The starting design was a 69-residue minibinder with two helices and one strand, modelled against a winged helix-turn-helix domain-containing protein from Enterobacter.

Target sequence: MNKSIYGYLLNGNILFDIANKKIVYYSFEGADLPISFKVVTLSDTQSRLLFFLLANRKKEVIDKSEILNYVWDSFNLSSSSQRLWQTMNDLKKKLSYVSIPDSFIQNVYGAGYYIDDSVVAPLYVG

Starting design: DDLEKLIKRAAKLLRRIIRILDEEEGEDEDEDLREITIRLGDEDDEDEEATKLAREFKKLQRKVDKMLQ

Modelled complex:
């Protein structure tokens, strides 16, 4: 059964909306108090990077060459370790804006990256 | 299960709220990081659609939170 994923819920209160390339954090403090939304807009490469990491979240190490292929090579863009490193840093800054710690995505030196699957819930259509 | 269904409904409602707010602010800006506050106050007939949806979202999310306790 193949189901379409439209987003991921992170930490129970952060939505990654894949199609719109947005991350939304919400908070509220009482029945009549305001609701705050923090809204992050991702670039195309940032959104593809985050999606690929989340889609492969169960792997012990998400392979660096597979990341480069999915995010850049498959879109006829030049890839490099430096571009991955820069895009990852930029993505982590945006994730920290919505209170996702740097430990959510960990570098495995020489091999790739690891994701904290324990806080991730996929959202399927249907 | 019922919890998963409530989570999905909450997520869909949240996406709709954000879409409405983006349209009200005009074209997407060059700001990648935004914070938006909606005051829920007392209900009235003239509440904007985004405010009404935010009130529904809050009720639904609280139900989800209770089921997680």
């Amino acid at each position: 059964m193949n189901k379409s994923i439209y987003g991921y819920l992170l930490n129970g209160n952060i939505l990654f909306d894949i199609a719109n390339k947005k991350i939304v954090y919400y908070s509220f403090e009482g029945a009549d108090l305001p609701i705050s939304f923090k809204v992050v807009t991702l670039s195309d490469t940032q959104s593809r990077l985050l999606f690929f990491l989340l889609a492969n979240r169960k792997k012990e190490v998400i392979d660096k060459s597979e990341i480069l292929n999915y995010v850049w090579d498959s879109f006829n863009l030049s890839s490099s370790s430096q571009r991955l490193w820069q895009t990852m840093n930029d993505l982590k800054k945006k994730l920290s804006y919505v209170s996702i710690p740097d430990s959510f995505i960990q570098n495995v030196y020489g091999a790739g990256y690891y994701i904290d699957d324990s806080v991730v819930a996929p959202l399927y259509v249907g | 299960d019922d919890l998963e269904k409530l989570i999905k409904r909450a997520a869909k409602l949240l996406r709709r709220i954000i879409r409405i707010l983006d349209e009200e602010e005009g074209e997407d800006e060059d700001e990648d990081l935004r914070e938006i506050t909606i005051r829920l106050g007392d209900e009235d007939d003239e509440d904007e659609e985004a405010t009404k949806l935010a009130r529904e979202f809050k009720k639904l999310q609280r139900k989800v939170d209770k089921m997680l306790q």

The binder's strand paired with a target strand, its R34, I36 and I38 making backbone hydrogen bonds to target V39, F37 and I35. Helix 1 lay across the target's sheet, with L14, I17 and I18 gathered around target F37 and with R15 and D22 forming salt bridges to target D17 and K22. Helix 2 met target Y26 and F28 through F57, K58 and Q61.

All structures and binding effects here were computed, and none was measured. Each step was compared with the reference, meaning the best design up to that point. Residues belong to the binder unless marked as the target's.

## Step 1: strand and helix 2

Consider L33→E/R34→Y/E35→R/K58→R. Relative to the reference, predicted affinity was lowered. Y34 kept the strand pairing but lost a hydrogen bond to target Y97, while R35 and R58 made much the same contacts as their predecessors. E33 put a carboxylate where leucine had packed against target V40 and Y97, a plausible cost, though it was not tested alone.

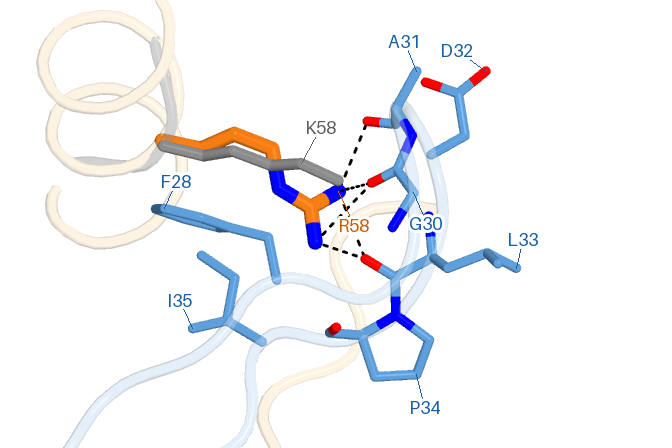
K58→R beside target F28 and G30 to I35, with the old side chain gray, the new one orange and target residues blue. Here and below, any dashes link polar atoms that lie close in one sampled model; the text counts only contacts that most of the models share.

## Step 2: both helices and the strand

R15→F/I18→V/I38→A/Q61→K vs. the reference: a large predicted advantage to the reference. The variant could not be placed confidently on the target. The substitutions removed the salt bridge to target D17, shortened side chains that had covered target F37 and replaced the hydrogen-bond partner of target Y26. Any of these could have contributed.

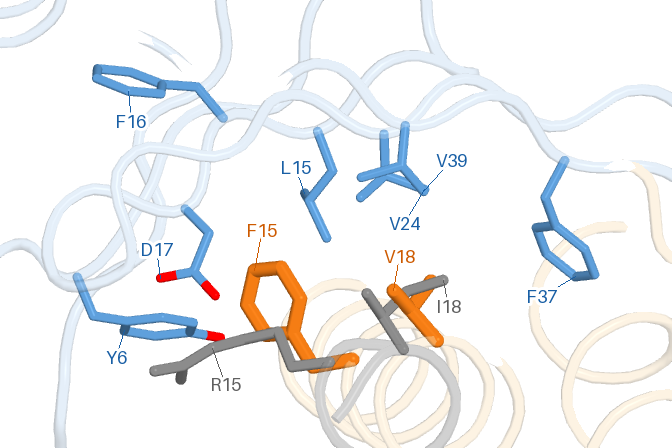
R15→F/I18→V near target Y6, D17, V24, F37 and V39.

## Step 3: positions 35 and 58

E35→N/K58→L, when placed in the reference, shifted predicted binding unfavorably. N35 only grazed target S36 and K38, which the glutamate had engaged. L58 still rested on target F28 but had no amine to bond with the backbone of target G30, A31 and L33. Whether these losses caused the decline was unresolved.

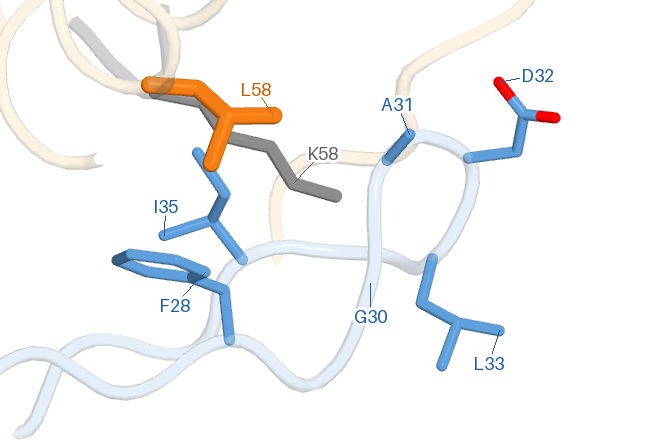
K58→L beside target F28, G30, A31 and L33.

## Step 4: strand, loop and helix 2

For the binder carrying R34→Y/R39→N/L40→I/R62→D, predicted association was on par with the reference, which was retained. Y34 gave up the bond to target Y97 but packed on target V39 and removed a positive charge near target K22. I40 covered target I35 as leucine had, and positions 39 and 62 had little contact to lose. K58 shed some backbone bonds at no evident net cost.

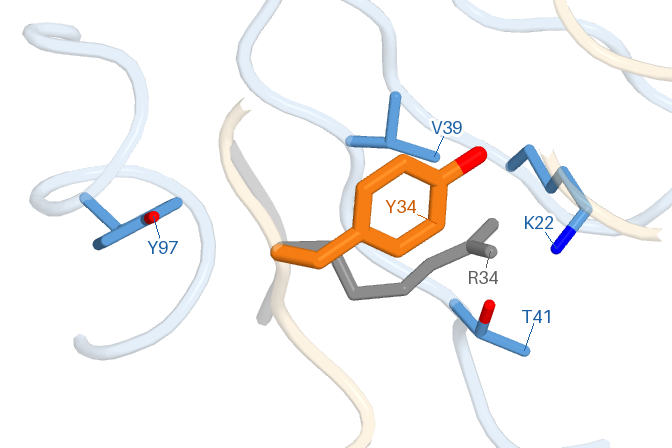
R34→Y among target K22, V39, T41 and Y97.

## Step 5: in and around the strand

Consider D22→G/D32→K/E35→F/I38→P. Predicted affinity fell far below that of the reference, and no reliable binding mode emerged. D22 and D32 had formed salt bridges with target K22 and K94; glycine offered no charge, and lysine the repelling one. Proline also lacks the amide hydrogen used in strand pairing, so there were several likely causes.

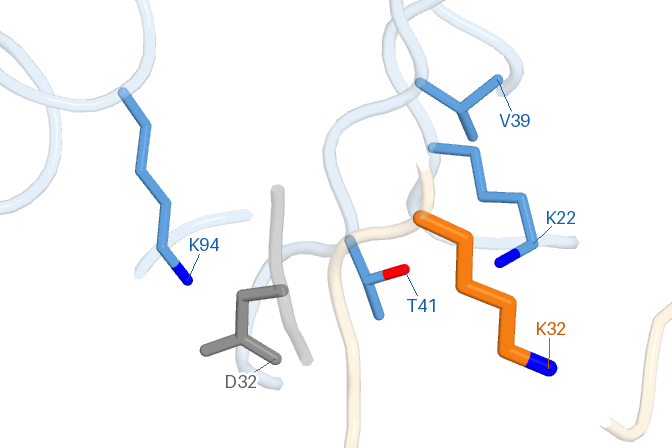
D32→K, overlaid on the reference pose, near target K22, T41 and K94.

## Step 6: positions 38 and 62

I38→S/R62→K vs. the reference: a large computed advantage to the reference. The variant's placement was uncertain. Position 62 was peripheral and had already accepted aspartate, which made I38→S the likelier cause. A small polar serine could hardly replace isoleucine's packing against target F37.

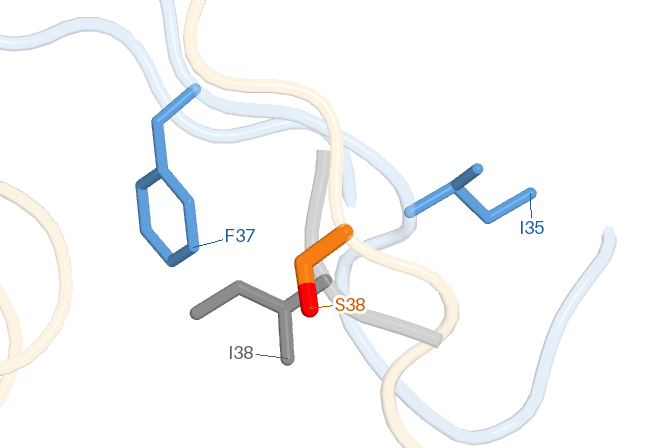
I38→S beside target I35 and F37.

## Step 7: positions 28 and 36

D28→E/I36→F left predicted binding about where it was, and neither substitution was kept. Position 28 had no lasting target contact in either form. F36 preserved its backbone pairing and added packing on target F37 and V39, while R34 lost its bond to target Y97. The ring apparently fitted without bringing a net benefit.

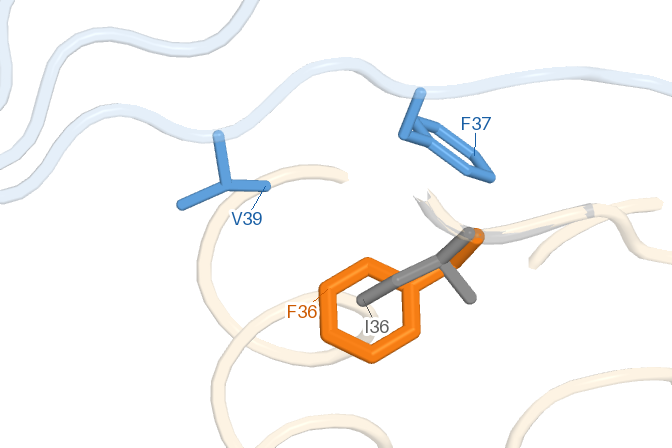
I36→F against target F37 and V39.

## Step 8: positions 8 and 17

For the binder carrying K8→L/I17→R, predicted association was strongly disfavored relative to the reference, with no dependable model of the complex. K8 had only brushed the target, whereas I17 had packed on target F37. Forcing a charged arginine into that nonpolar contact was the more probable problem.

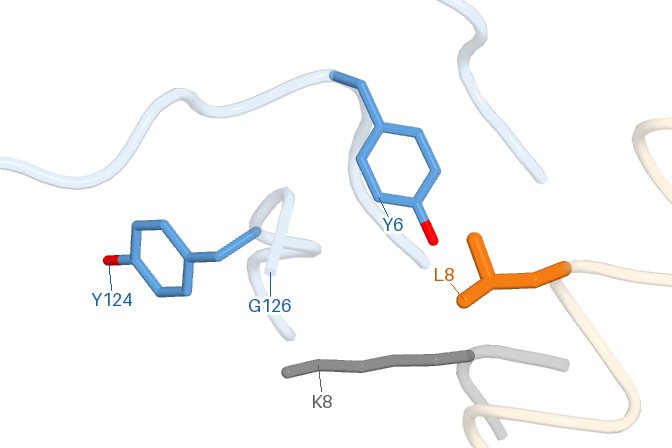
K8→L, overlaid on the reference pose, near target Y6, Y124 and G126.

## Step 9: positions 8 and 12

Consider K8→L/K12→I. Predicted affinity was raised by a wide margin, and this variant became the reference. Both lysines had merely skimmed target Y6. Now L8 packed on target Y6 and V125, and I12 also packed on that tyrosine. A11 gained contact with target L15, and R15 a hydrogen bond to target Y6.

Nonpolar side chains probably buried this aromatic patch better than lysines could, although their separate shares were unknown. The presence of L8 here also pointed to I17→R as the trouble in step 8.

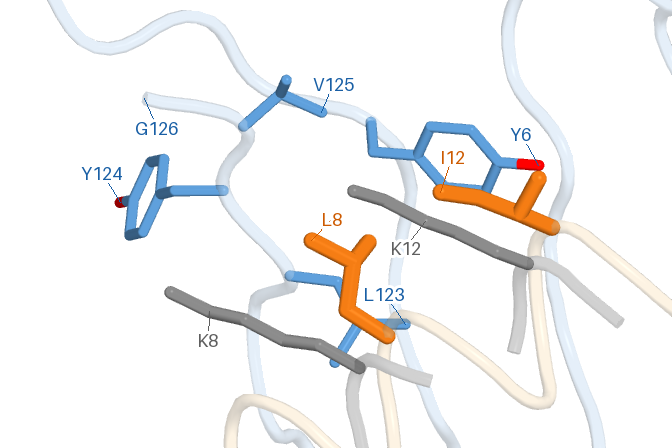
K8→L/K12→I around target Y6 and L123 to G126.

## Step 10: positions 12 and 22

I12→L/D22→Y vs. the reference: a predicted tie, so the reference stood. L12 covered target Y6 as isoleucine had. Y22 exchanged the salt bridge with target K22 for packing on that lysine and target V39, while L33 lost contact with target V40. The salt bridge thus appeared replaceable.

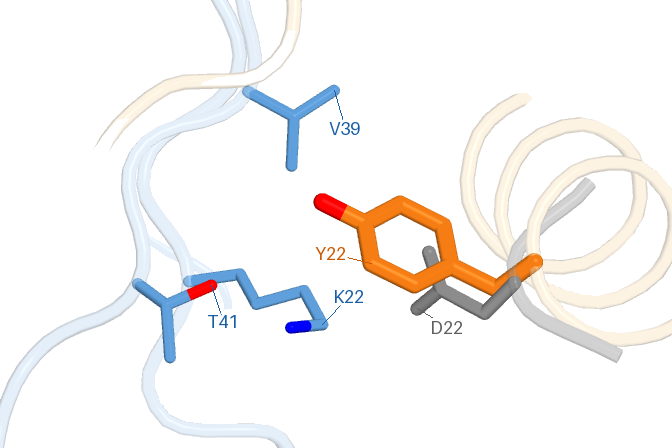
D22→Y near target K22, V39 and T41.

## Step 11: helix 2

K58→R/R62→Q, placed in the reference, left computed binding essentially unchanged and was not adopted. R58 stayed on target F28 without the lysine's hydrogen bonds to the target's loop, and Q62 lost contact with target A31. Those bonds therefore seemed dispensable, and a poor explanation for step 3.

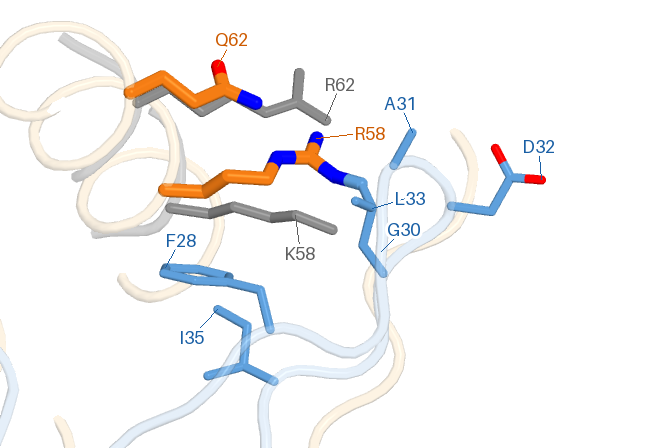
K58→R/R62→Q beside target F28, G30, A31 and L33.

## Step 12: helix 1, loop and strand

For the binder carrying R15→V/I18→Q/E31→Q/E35→R, modelled association was far less favorable than for the reference. V15 lost arginine's contacts with target Y6 and barely reached target D17. Q18 kept target V39 but let go of target K22 and V24, and L8 and L14 also lost packing. Little changed at 31 and 35, so looser seating of helix 1 was the likely cause.

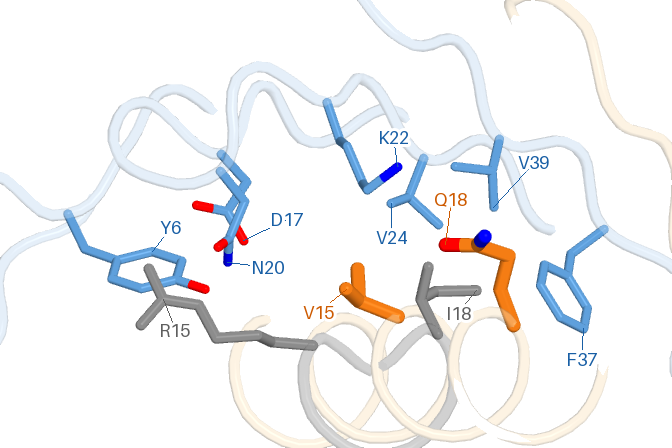
R15→V/I18→Q near target Y6, D17, K22, V24 and V39.

## Step 13: strand, loop and helix 2

Consider I38→Q/R39→L/A54→R/K58→H. Predicted affinity dropped sharply from the reference, and the complex could not be modelled with confidence. Glutamine again put a polar group where I38 had met target F37, and R54 added bulk and charge near target I35. The effects of altering the contacts with target P34 and F28 could not be separated from these.

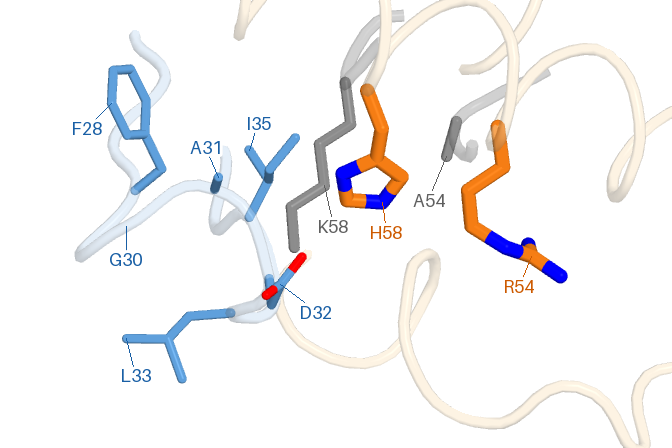
A54→R/K58→H near target F28, A31, L33 and I35.

## Step 14: positions 12 and 57

I12→P/F57→K vs. the reference: the prediction heavily favored the reference. No convincing bound arrangement was found. Proline probably disturbed helix 1 where it met target Y6, and lysine replaced a ring that had packed on target Y26 and F28. Either might have sufficed.

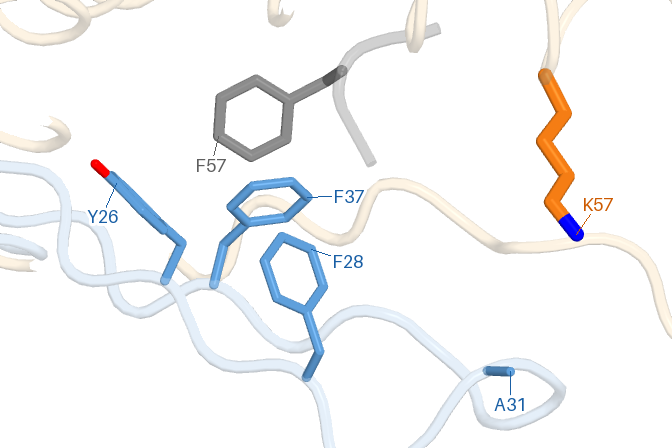
F57→K, overlaid on the reference pose, near target Y26, F28 and F37.

## Step 15: helix 1 and the loops

L8→Y/R15→K/E31→F/R39→F shifted predicted binding unfavorably from the reference. Y8 and F39 preserved the earlier packing, and F31 made no stable contact. K15 kept the salt bridge to target D17 but left target Y6, as did I12, and A11 lost target L15. Thinner coverage of this patch may have outweighed a new salt bridge from E4 to target K3.

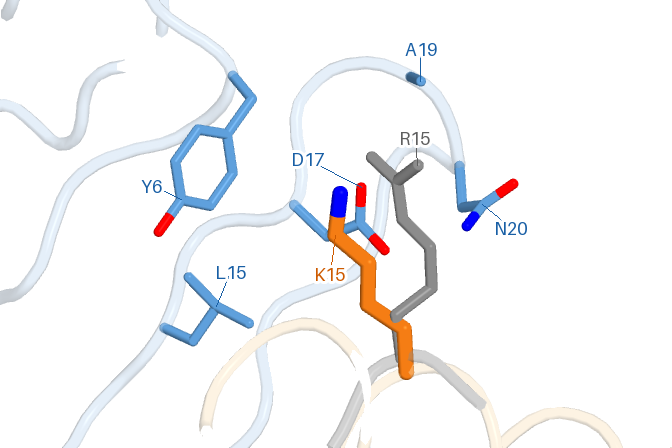
R15→K near target Y6, L15 and D17.

## Step 16: positions 14 and 38

For the binder carrying L14→Y/I38→M, predicted association was much weaker than for the reference. M38 retained isoleucine's contacts. Y14 gained a hydrogen bond to target D17 but left target Y26 and F37, while I18 lost target V24 and V39, and D22 lost its salt bridge. This suggested that tyrosine was too bulky for the site and displaced the helix.

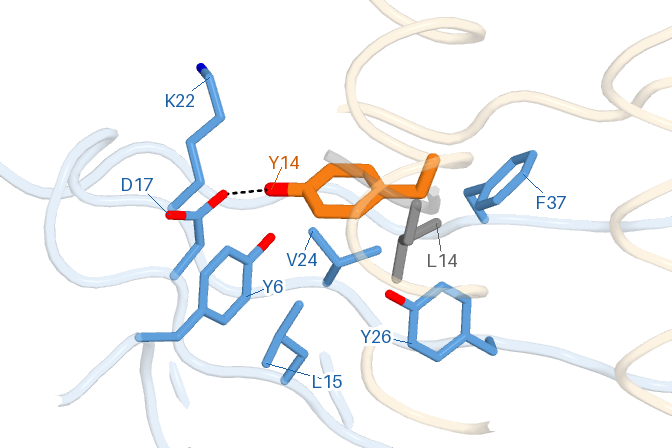
L14→Y among target L15, D17, V24, Y26 and F37.

## Step 17: positions 40 and 57

Consider L40→T/F57→N. Relative to the reference, computed affinity was greatly lowered. T40 still packed on target I35, but N57 lost touch with target Y26 and F28, and L14 slipped off target L15. Together with step 14, this suggested that the target's aromatic pair needed a large nonpolar partner.

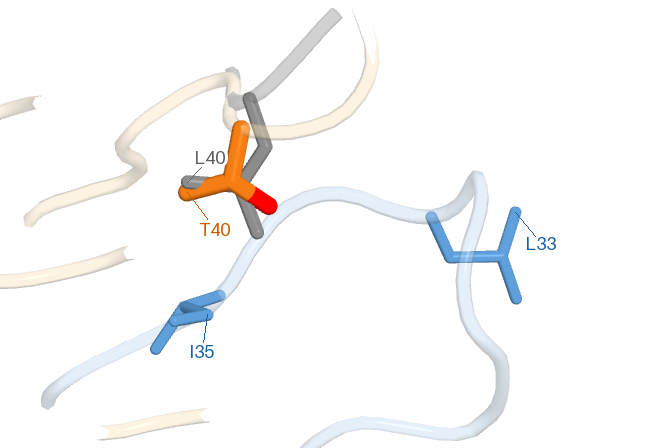
L40→T beside target L33 and I35.

## Step 18: positions 34 and 62

R34→Y/R62→Q vs. the reference: level in predicted binding, so the reference remained. As in step 4, Y34 held its backbone pairing and traded the bond to target Y97 for packing on target V39. Q62 lost target A31, and new contacts from I36 and T37 brought no net gain.

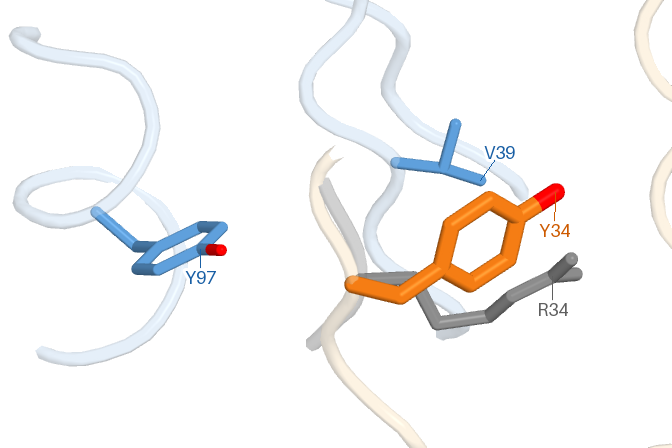
R34→Y beside target V39 and Y97.

## Step 19: both helices and the strand

I7→Q/R15→I/E35→K/R62→F shifted predicted binding favorably, and the variant became the reference. I15 gave up arginine's salt bridge and hydrogen bond but packed on target Y6, L15 and D17. Q7 moved from target L123 to target L9, while K35 and F62 made only glancing contact. I15 may have extended the nonpolar patch, covering target Y6 where valine and lysine had not, but no variant isolated it.

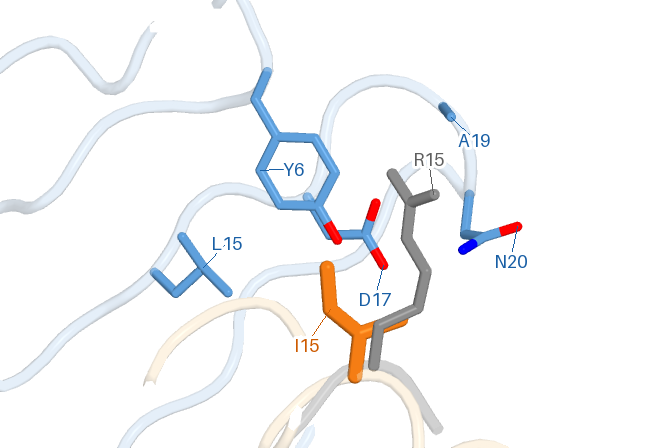
R15→I against target Y6, L15 and D17.

## The final design and the target's preferences

The step 19 variant was the best overall, with a confidently modelled interface and predicted binding far better than at the start. It carried I7→Q/K8→L/K12→I/R15→I/E35→K/R62→F.

Final design: DDLEKLQLRAAILLIRIIRILDEEEGEDEDEDLRKITIRLGDEDDEDEEATKLAREFKKLQFKVDKMLQ

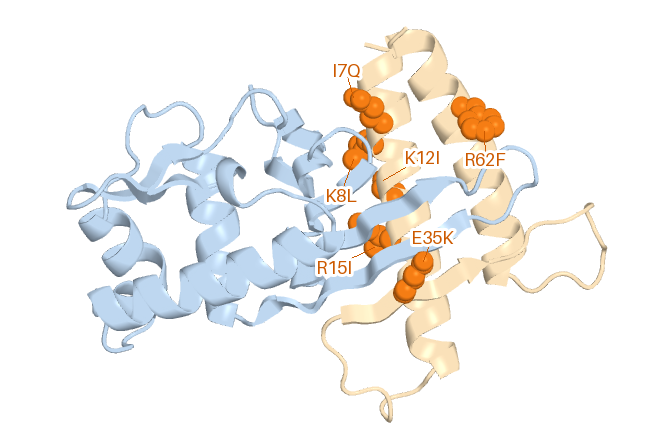
The final complex, with the target pale blue, the binder pale orange and side chains that differ from the start as orange spheres.

The predictions favored a continuous nonpolar face on helix 1. Aliphatic residues at 8 and 12, with isoleucine at 15, covered the patch around target Y6, while L14, I17 and I18 covered target L15, V24, F37 and V39. They also favored an intact strand pairing through 34, 36 and 38, with isoleucine at 38, leucine at 33 against target V40 and Y97, and phenylalanine at 57 against target Y26 and F28. The contacts of D32 with target K94 and Q61 with target Y26 persisted, but their value was never isolated.

Positions 22, 34, 36 and 62 tolerated quite different side chains, and added contacts there did not by themselves promise stronger predicted binding. The predictions argued against polar or charged residues at 17, 18, 33, 38 and 57, a small residue at 38, tyrosine at 14, and proline in helix 1 or the strand. Each of those warnings was inferred from variants with more than one substitution.